Side-chain requirements of a minibinder against an Anaerovibrio DUF86 protein

The starting design is a helical minibinder of 90 residues that lies against a largely helical face of its target, a DUF86 domain-containing protein from Anaerovibrio. All structures and outcomes described here are computed, so each statement about binding is a prediction and not a measurement.

Target sequence: MERLMQRVGLAQKAIGKLLELSCKKDYTEIERDALIQRFEFSYELIWKCAKDYLRVHDGIDSASPRRVIRDCREVGILDEQEVKLALQMSDDRNLTVHTYDEAFAEVLAGRISDYAVFLHTWLERIMEELCLR

Starting binder sequence: MSKKPSIEDFFFVPFDEQIDFLIEFLENDEYSDDELLAAFELGLAYIKAMRKADPKTLNTREDEFERVEEGGDVQAFRKKMLAFAKEVKQ

The two are predicted to dock like this:
């Protein structure tokens, strides 16, 4: 619980910085790279918050982001459309590890505002569940 | 920073200087275990996002961090994380 609340606090700071940058209409190359790094950083912190929540609350020990996303559907944190978006987000995040070039960076940057809103929603639901429990 | 910074100051440092912040933070052995655990988590996430680290080493450090969270030696891991951050910085 204490570590989960600390992790949630860090995730809140990270998503705040991502949302702040994702509001811009035009990005320099440096700003676009920063946007992508803030997305990757927020993604890592938030799916791990969900993993920790599932372990503490439901006794579910999920080993991957995709399993965590599906388990969040099972326990009711995410609905079907949110899972679809989250799995797309997870696929894009994996592509940043394996294939990162100018063309992909531009495609990903165009999707990040939707992903940032989703990540923020996901974290808020985890926080709401922690307060109710 | 003129005084001992908090880990939250990480979020106000430019993204290309955040590695330097982490190195300076980890060099100080006077932080509490909780402060260091936060620094390890942020450091691993940041290093992963840099895309410069050897993936095998990164996975090993992530596994080691999980064990430290479960009651491992925080100061020993601080030294490992410091060495890792310096290696990735070049």
């Amino acid at each position: 619980m204490e570590r989960l609340m600390q992790r949630v606090g860090l995730a809140q700071k990270a998503i705040g910085k991502l949302l702040e940058l994702s509001c811009k209409k035009d990005y320099t190359e440096i700003e676009r790279d920063a946007l992508i790094q803030r997305f990757e950083f927020s993604y890592e912190l938030i799916w791990k918050c969900a993993k920790d929540y599932l372990r503490v609350h439901d006794g579910i020990d999920s080993a991957s982001p995709r399993r965590v996303i599906r388990d969040c559907r099972e326990v009711g944190i995410l609905d079907e459309q949110e899972v679809k978006l989250a799995l797309q987000m997870s696929d894009d995040r994996n592509l940043t590890v394996h294939t990162y070039d100018e063309a992909f960076a531009e495609v990903l940057a165009g999707r990040i505002s939707d992903y940032a809103v989703f990540l923020h929603t996901w974290l808020e639901r985890i926080m709401e569940e922690l307060c109710l429990r | 920073m003129s005084k001992k910074p908090s880990i939250e100051d990480f979020f106000f440092v430019p993204f290309d200087e955040q590695i330097d912040f982490l190195i300076e933070f980890l060099e100080n052995d006077e932080y509490s275990d909780d402060e260091l655990l936060a620094a390890f988590e942020l450091g691993l996430a940041y290093i992963k996002a840099m895309r410069k680290a050897d993936p095998k080493t990164l996975n090993t450090r992530e596994d080691e961090f999980e064990r430290v969270e479960e009651g491992g030696d925080v100061q020993a891991f601080r030294k490992k994380m410091l060495a890792f951050a310096k290696e990735v910085k070049q």

The binder's Phe10 and Phe11 in helix 1, with Leu42 and Ala45 in helix 3, cover a nonpolar patch formed by the target's Leu10, Ala14, Phe41 and Leu45. Charged residues surround it. On one side, the binder's Glu41 and Glu69 pair with the target's Arg3 and Arg7. On the other, its Lys48, Arg51, Glu62 and Glu66 pair with the target's Glu44, Glu40, Lys48 and Lys51, respectively. Every mutation is made in the binder, and each variant is compared with its parent, the best design up to that point.

Mutating leucine 37 to phenylalanine is expected to enhance affinity. Both side chains lie against the target's Arg3 from helix 3, but a flat aromatic ring may suit the arginine's long chain and planar charged group better. The binder's Ala38 and Glu41 also gain contact with the target's Leu10, suggesting a closer fit of the helix. This variant becomes the parent.

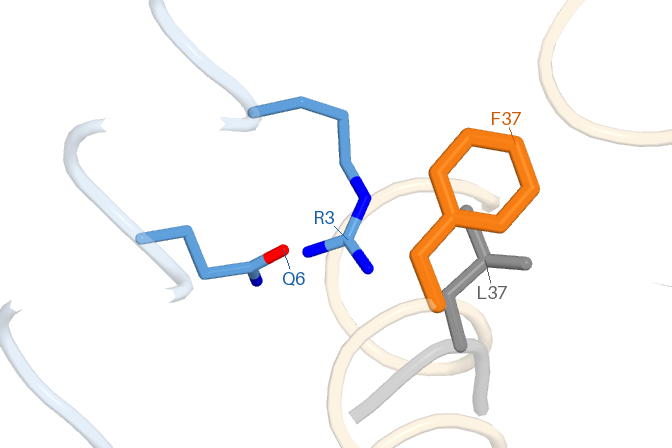
Leucine 37 to phenylalanine beside the target's Arg3 and Gln6, with the old side chain in gray, the new one in orange and target residues in blue. Here and below, any dashes link polar atoms that lie close in one sampled model; the text follows the consensus of the predictions, so the two can differ.

The variant with glutamate 30 to aspartate ranks worse and is dropped. This loop position makes no lasting contact with the target in either form, so the contacts do not explain the loss.

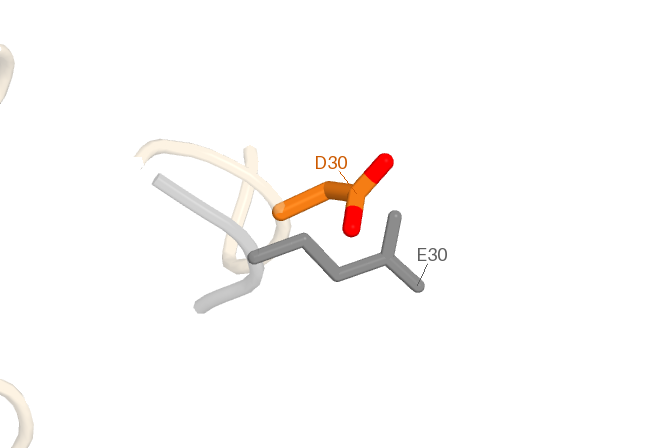
Glutamate 30 to aspartate, with no target residue near enough to be drawn.

Changing arginine 51 to histidine leaves predicted affinity about the same. From its loop, the arginine forms a salt bridge with the target's Glu40 and rests on its Thr96 and Tyr100. Histidine hydrogen-bonds to the same glutamate and trades the tyrosine for the target's Val97. One polar partner seems able to stand in for another here, and the parent keeps arginine.

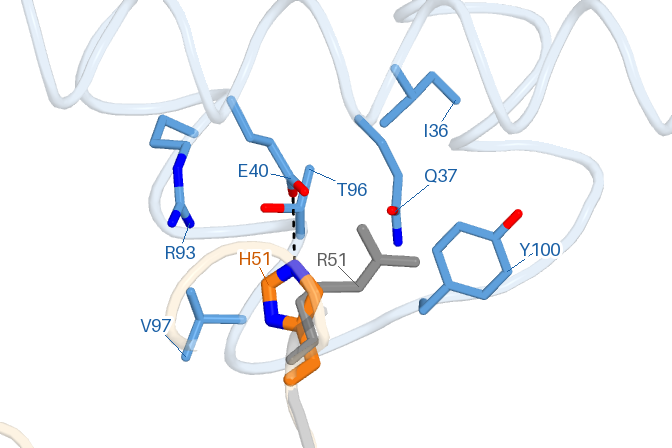
Arginine 51 to histidine near the target's Glu40, Thr96, Val97 and Tyr100.

With alanine 49 to threonine, the design ranks better. Like alanine, threonine sits against the target's Glu40 and Phe41, and its added methyl and hydroxyl groups plausibly suit this border between nonpolar and polar surface. Nearby, the binder's Arg51 gives up some packing but gains a hydrogen bond to the backbone of the target's Thr96. Thr49 is carried forward alongside Phe37.

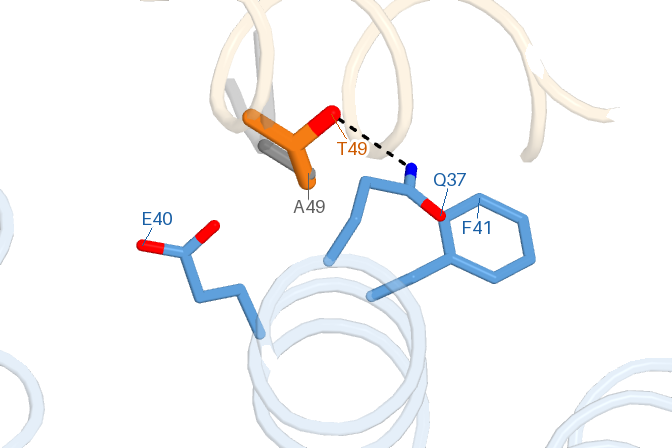
Alanine 49 to threonine beside the target's Gln37, Glu40 and Phe41.

Lysine 48 to asparagine makes little difference to the ranking and is not adopted. The binder's lysine forms a salt bridge with the target's Glu44 but also lies near the target's own Lys48, a like charge. Asparagine removes both the attraction and the repulsion, still touches the glutamate, and hydrogen-bonds to the target's Arg93. These changes may roughly cancel.

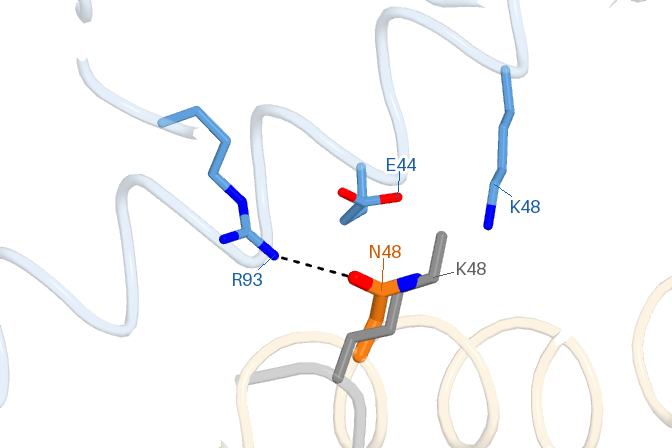
Lysine 48 to asparagine among the target's Glu44, Lys48 and Arg93.

Replacing leucine 42 with isoleucine is expected to reduce affinity. Leucine spans the target's Leu10, Phe41 and Leu45, whereas isoleucine, which branches closer to the backbone, no longer reaches the last of these. Since the two side chains are alike in size and hydrophobicity, shape is the likely cause. Leucine stays.

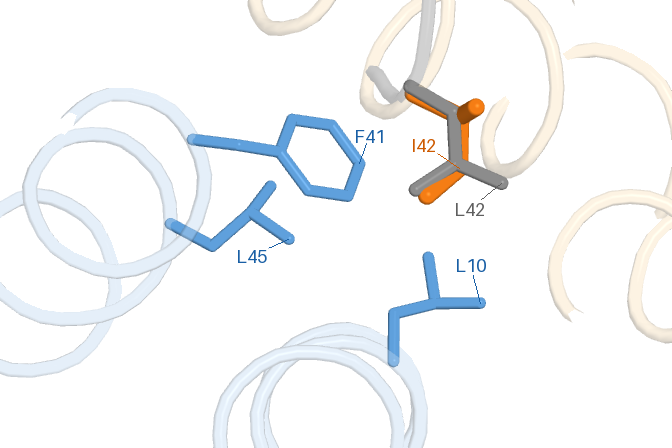
Leucine 42 to isoleucine facing the target's Leu10, Phe41 and Leu45.

The ranking is essentially unchanged by phenylalanine 12 to aspartate. The phenylalanine has no stable partner on the target, and aspartate only grazes the target's Lys17. The position appears too peripheral for even this sharp change in chemistry to matter, and the parent is retained.

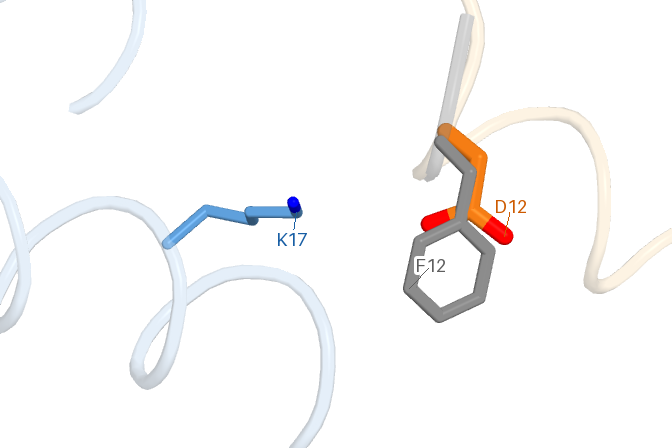
Phenylalanine 12 to aspartate near the target's Lys17.

A variant combining alanine 45 to isoleucine with glutamate 69 to phenylalanine ranks far worse and is discarded. Isoleucine keeps alanine's contacts with the target's Phe41 and Leu45 and extends to its Glu44, perhaps crowding a tight space. In helix 4, phenylalanine lies on the target's Arg3 but forfeits glutamate's salt bridges to that residue and the target's Arg7. Contacts shift elsewhere too, with the binder's Glu8 and Asp34 losing polar bonds. Either mutation, or both, could be responsible.

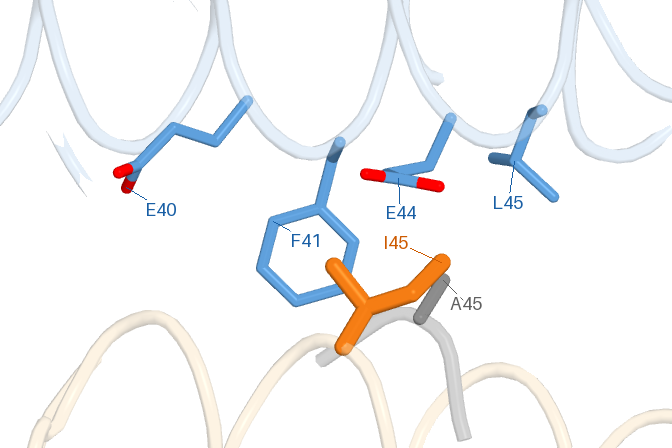
Alanine 45 to isoleucine beside the target's Glu40, Phe41, Glu44 and Leu45.

Predicted affinity falls when phenylalanine 10 becomes methionine. The binder's ring rests against the target's Phe41, while the flexible methionine settles on no partner. The binder's Tyr46 also loses touch with that target residue, and although its Phe11 gains the contact, this apparently does not compensate. The parent keeps its phenylalanine.

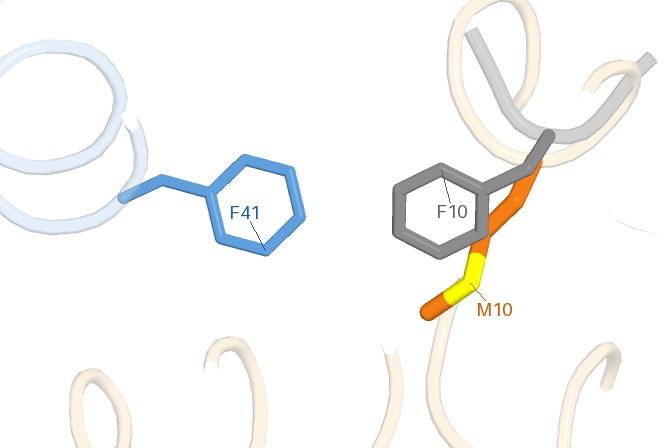
Phenylalanine 10 to methionine near the target's Phe41.

Together, phenylalanine 11 to glutamine and arginine 51 to leucine are expected to reduce affinity greatly. Phenylalanine covers the target's Leu10, Ala14 and Lys13, but glutamine leaves them for the target's Lys17 and Phe41. Leucine cannot reproduce arginine's polar bonds to the target's Glu40 and Thr96, and holds no contact of its own. With both sites disrupted, the loss cannot be divided between them. Neither mutation is kept.

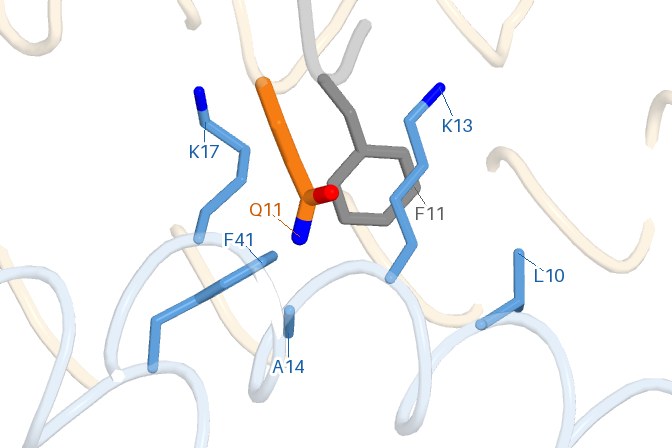
Phenylalanine 11 to glutamine near the target's Leu10, Lys13, Ala14, Lys17 and Phe41.

On its own, phenylalanine 11 to arginine ranks far worse than the parent. Arginine touches only the target's Lys13, leaving its Leu10 and Ala14, and brings positive charge to a helix that already bears lysines. As with glutamine, a polar side chain fails to cover the nonpolar spot, which suggests that the ring's hydrophobic packing matters greatly. Phe11 remains.

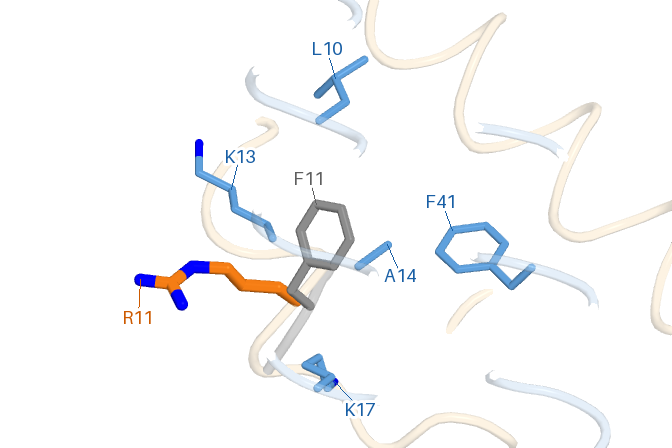
Phenylalanine 11 to arginine near the target's Leu10, Lys13, Ala14 and Lys17.

The charge reversal glutamate 8 to arginine is expected to reduce affinity. In the parent, glutamate lies along the target's Lys13 and forms a salt bridge with it. Arginine has no persistent contact, as might be expected of one positive group facing another, and the variant is set aside.

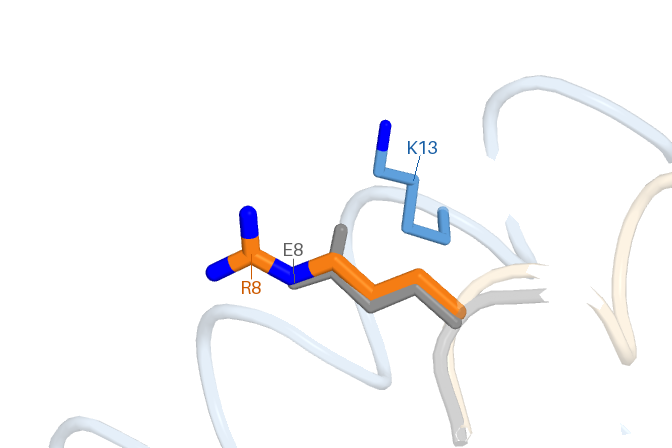
Glutamate 8 to arginine near the target's Lys13.

Glutamate 66 to glutamine has no appreciable effect on the ranking. The salt bridge from helix 4 to the target's Lys51 disappears and nothing replaces it. That pair probably contributes little, as is common for charges at the wet rim of an interface. The parent is unchanged.

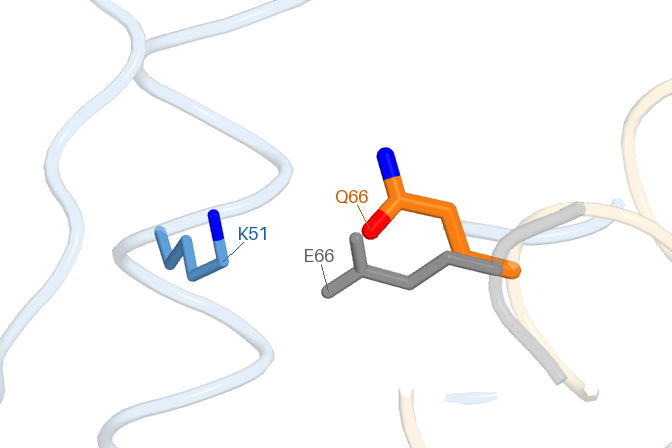
Glutamate 66 to glutamine near the target's Lys51.

Pairing glutamate 8 to aspartate with aspartate 34 to serine gives a variant that ranks better. The shorter acid at position 8 preserves both the packing and the salt bridge with the target's Lys13. Serine keeps the backbone hydrogen bond between position 34 and the target's Gln6 and adds another hydrogen bond to that residue. It also removes a negative charge that lay near the target's Glu2 in the starting design. Elsewhere, the binder's Phe15 gains contact with the target's Ala34. Neither mutation is tested alone, so the credit is left with the pair, and both join the parent.

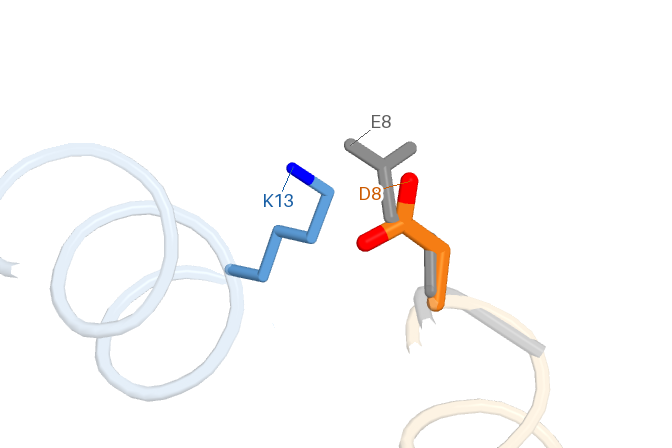
Glutamate 8 to aspartate beside the target's Lys13.

Leucine 42 to glutamine together with arginine 51 to tyrosine ranks far worse and is rejected. The complex can no longer be modelled with confidence, so no new contacts can be described. Glutamine would put a polar amide on the target's Leu10, Phe41 and Leu45, and tyrosine cannot form arginine's salt bridge with the target's Glu40. Both are plausible liabilities, but their effects cannot be separated.

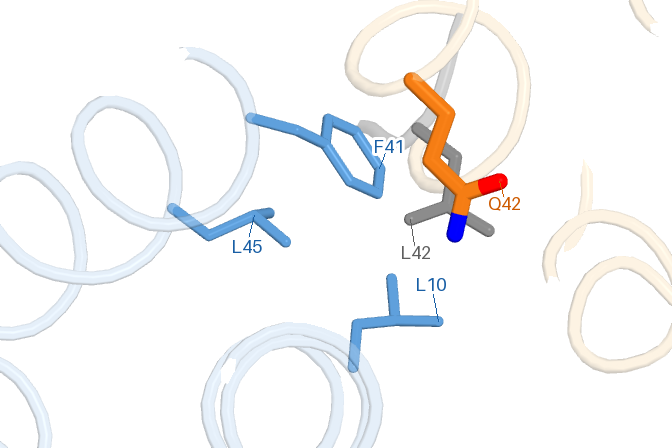
Leucine 42 to glutamine, drawn with the target's Leu10, Phe41 and Leu45.

A large drop in predicted affinity follows from alanine 45 to glycine. Alanine's methyl group fits against the target's Phe41 and Leu45, whereas glycine merely brushes the former, and the binder's Leu42 loses the latter as well. Glycine probably leaves a gap and may also loosen helix 3. Alanine stays, and given the earlier isoleucine variant, the site may call for a side chain that is small but not absent.

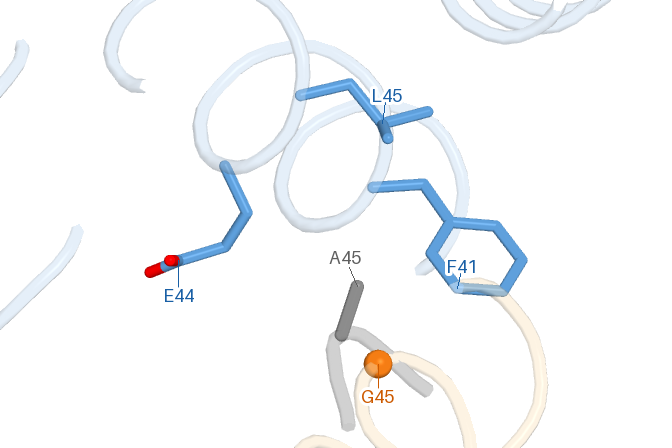
Alanine 45 to glycine facing the target's Phe41, Glu44 and Leu45.

Combining glutamine 18 to lysine with lysine 48 to asparagine leaves the ranking about level, and the pair is not adopted. In helix 2, glutamine only skims the target's Gln37, and lysine makes no lasting contact. Asparagine again exchanges the charge interactions at position 48 for hydrogen bonds to the target's Arg93. A hydrogen bond that the parent's Thr49 now makes to the target's Gln37 is lost without evident cost.

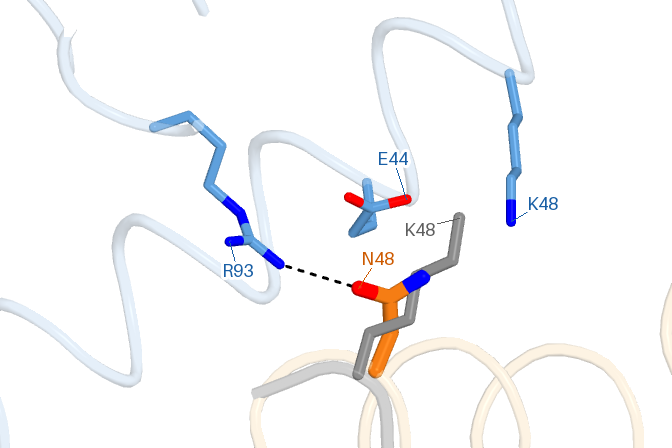
Lysine 48 to asparagine with the target's Glu44, Lys48 and Arg93.

Taken alone, glutamine 18 to lysine is likewise expected to leave affinity much as it is. The faint contact with the target's Gln37 goes, as do the binder's Thr49 hydrogen bond to that residue and its Phe15 contact with the target's Ala34. None of these seems essential, and the parent stands.

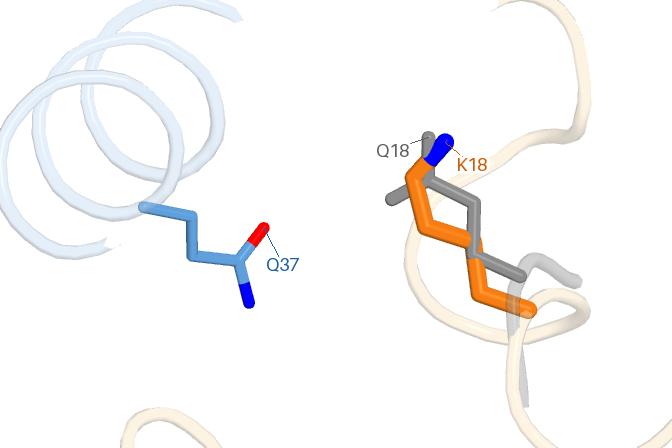
Glutamine 18 to lysine near the target's Gln37.

The best design overall carries leucine 37 to phenylalanine, alanine 49 to threonine, glutamate 8 to aspartate and aspartate 34 to serine. It ranks far better than the starting design, and its interface is predicted with confidence.

Final binder sequence: MSKKPSIDDFFFVPFDEQIDFLIEFLENDEYSDSELFAAFELGLAYIKTMRKADPKTLNTREDEFERVEEGGDVQAFRKKMLAFAKEVKQ

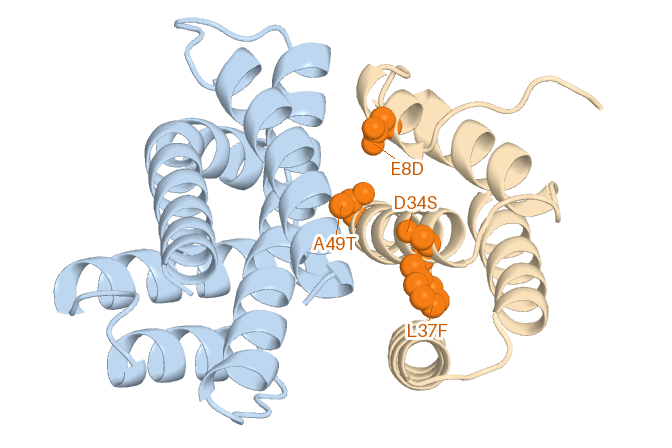
The whole final complex, with the target in pale blue, the binder in pale orange and the side chains that differ from the start as orange spheres.

For this target, the predictions favor a closely fitted nonpolar cover over its Leu10, Ala14, Phe41 and Leu45. The binder supplies this with phenylalanines at 10 and 11, leucine at 42 and alanine at 45. Around that core, they favor an aromatic ring at 37 against the target's Arg3, threonine at 49 beside its Glu40 and Phe41, and an acid at 8 facing its Lys13, best in the form of aspartate accompanied by serine at 34 near its Gln6. Binder position 51 accepts arginine or histidine as a polar partner for the target's Glu40. The binder's Glu41 and Glu69 complement the target's Arg3 and Arg7, although neither is tested alone, while binder positions 12, 18, 48 and 66 tolerate the substitutions tried. The predictions argue against polar residues in the core, methionine at 10, isoleucine at 42, glycine and possibly added bulk at 45, aspartate at 30, and positive charge facing the target's Lys13.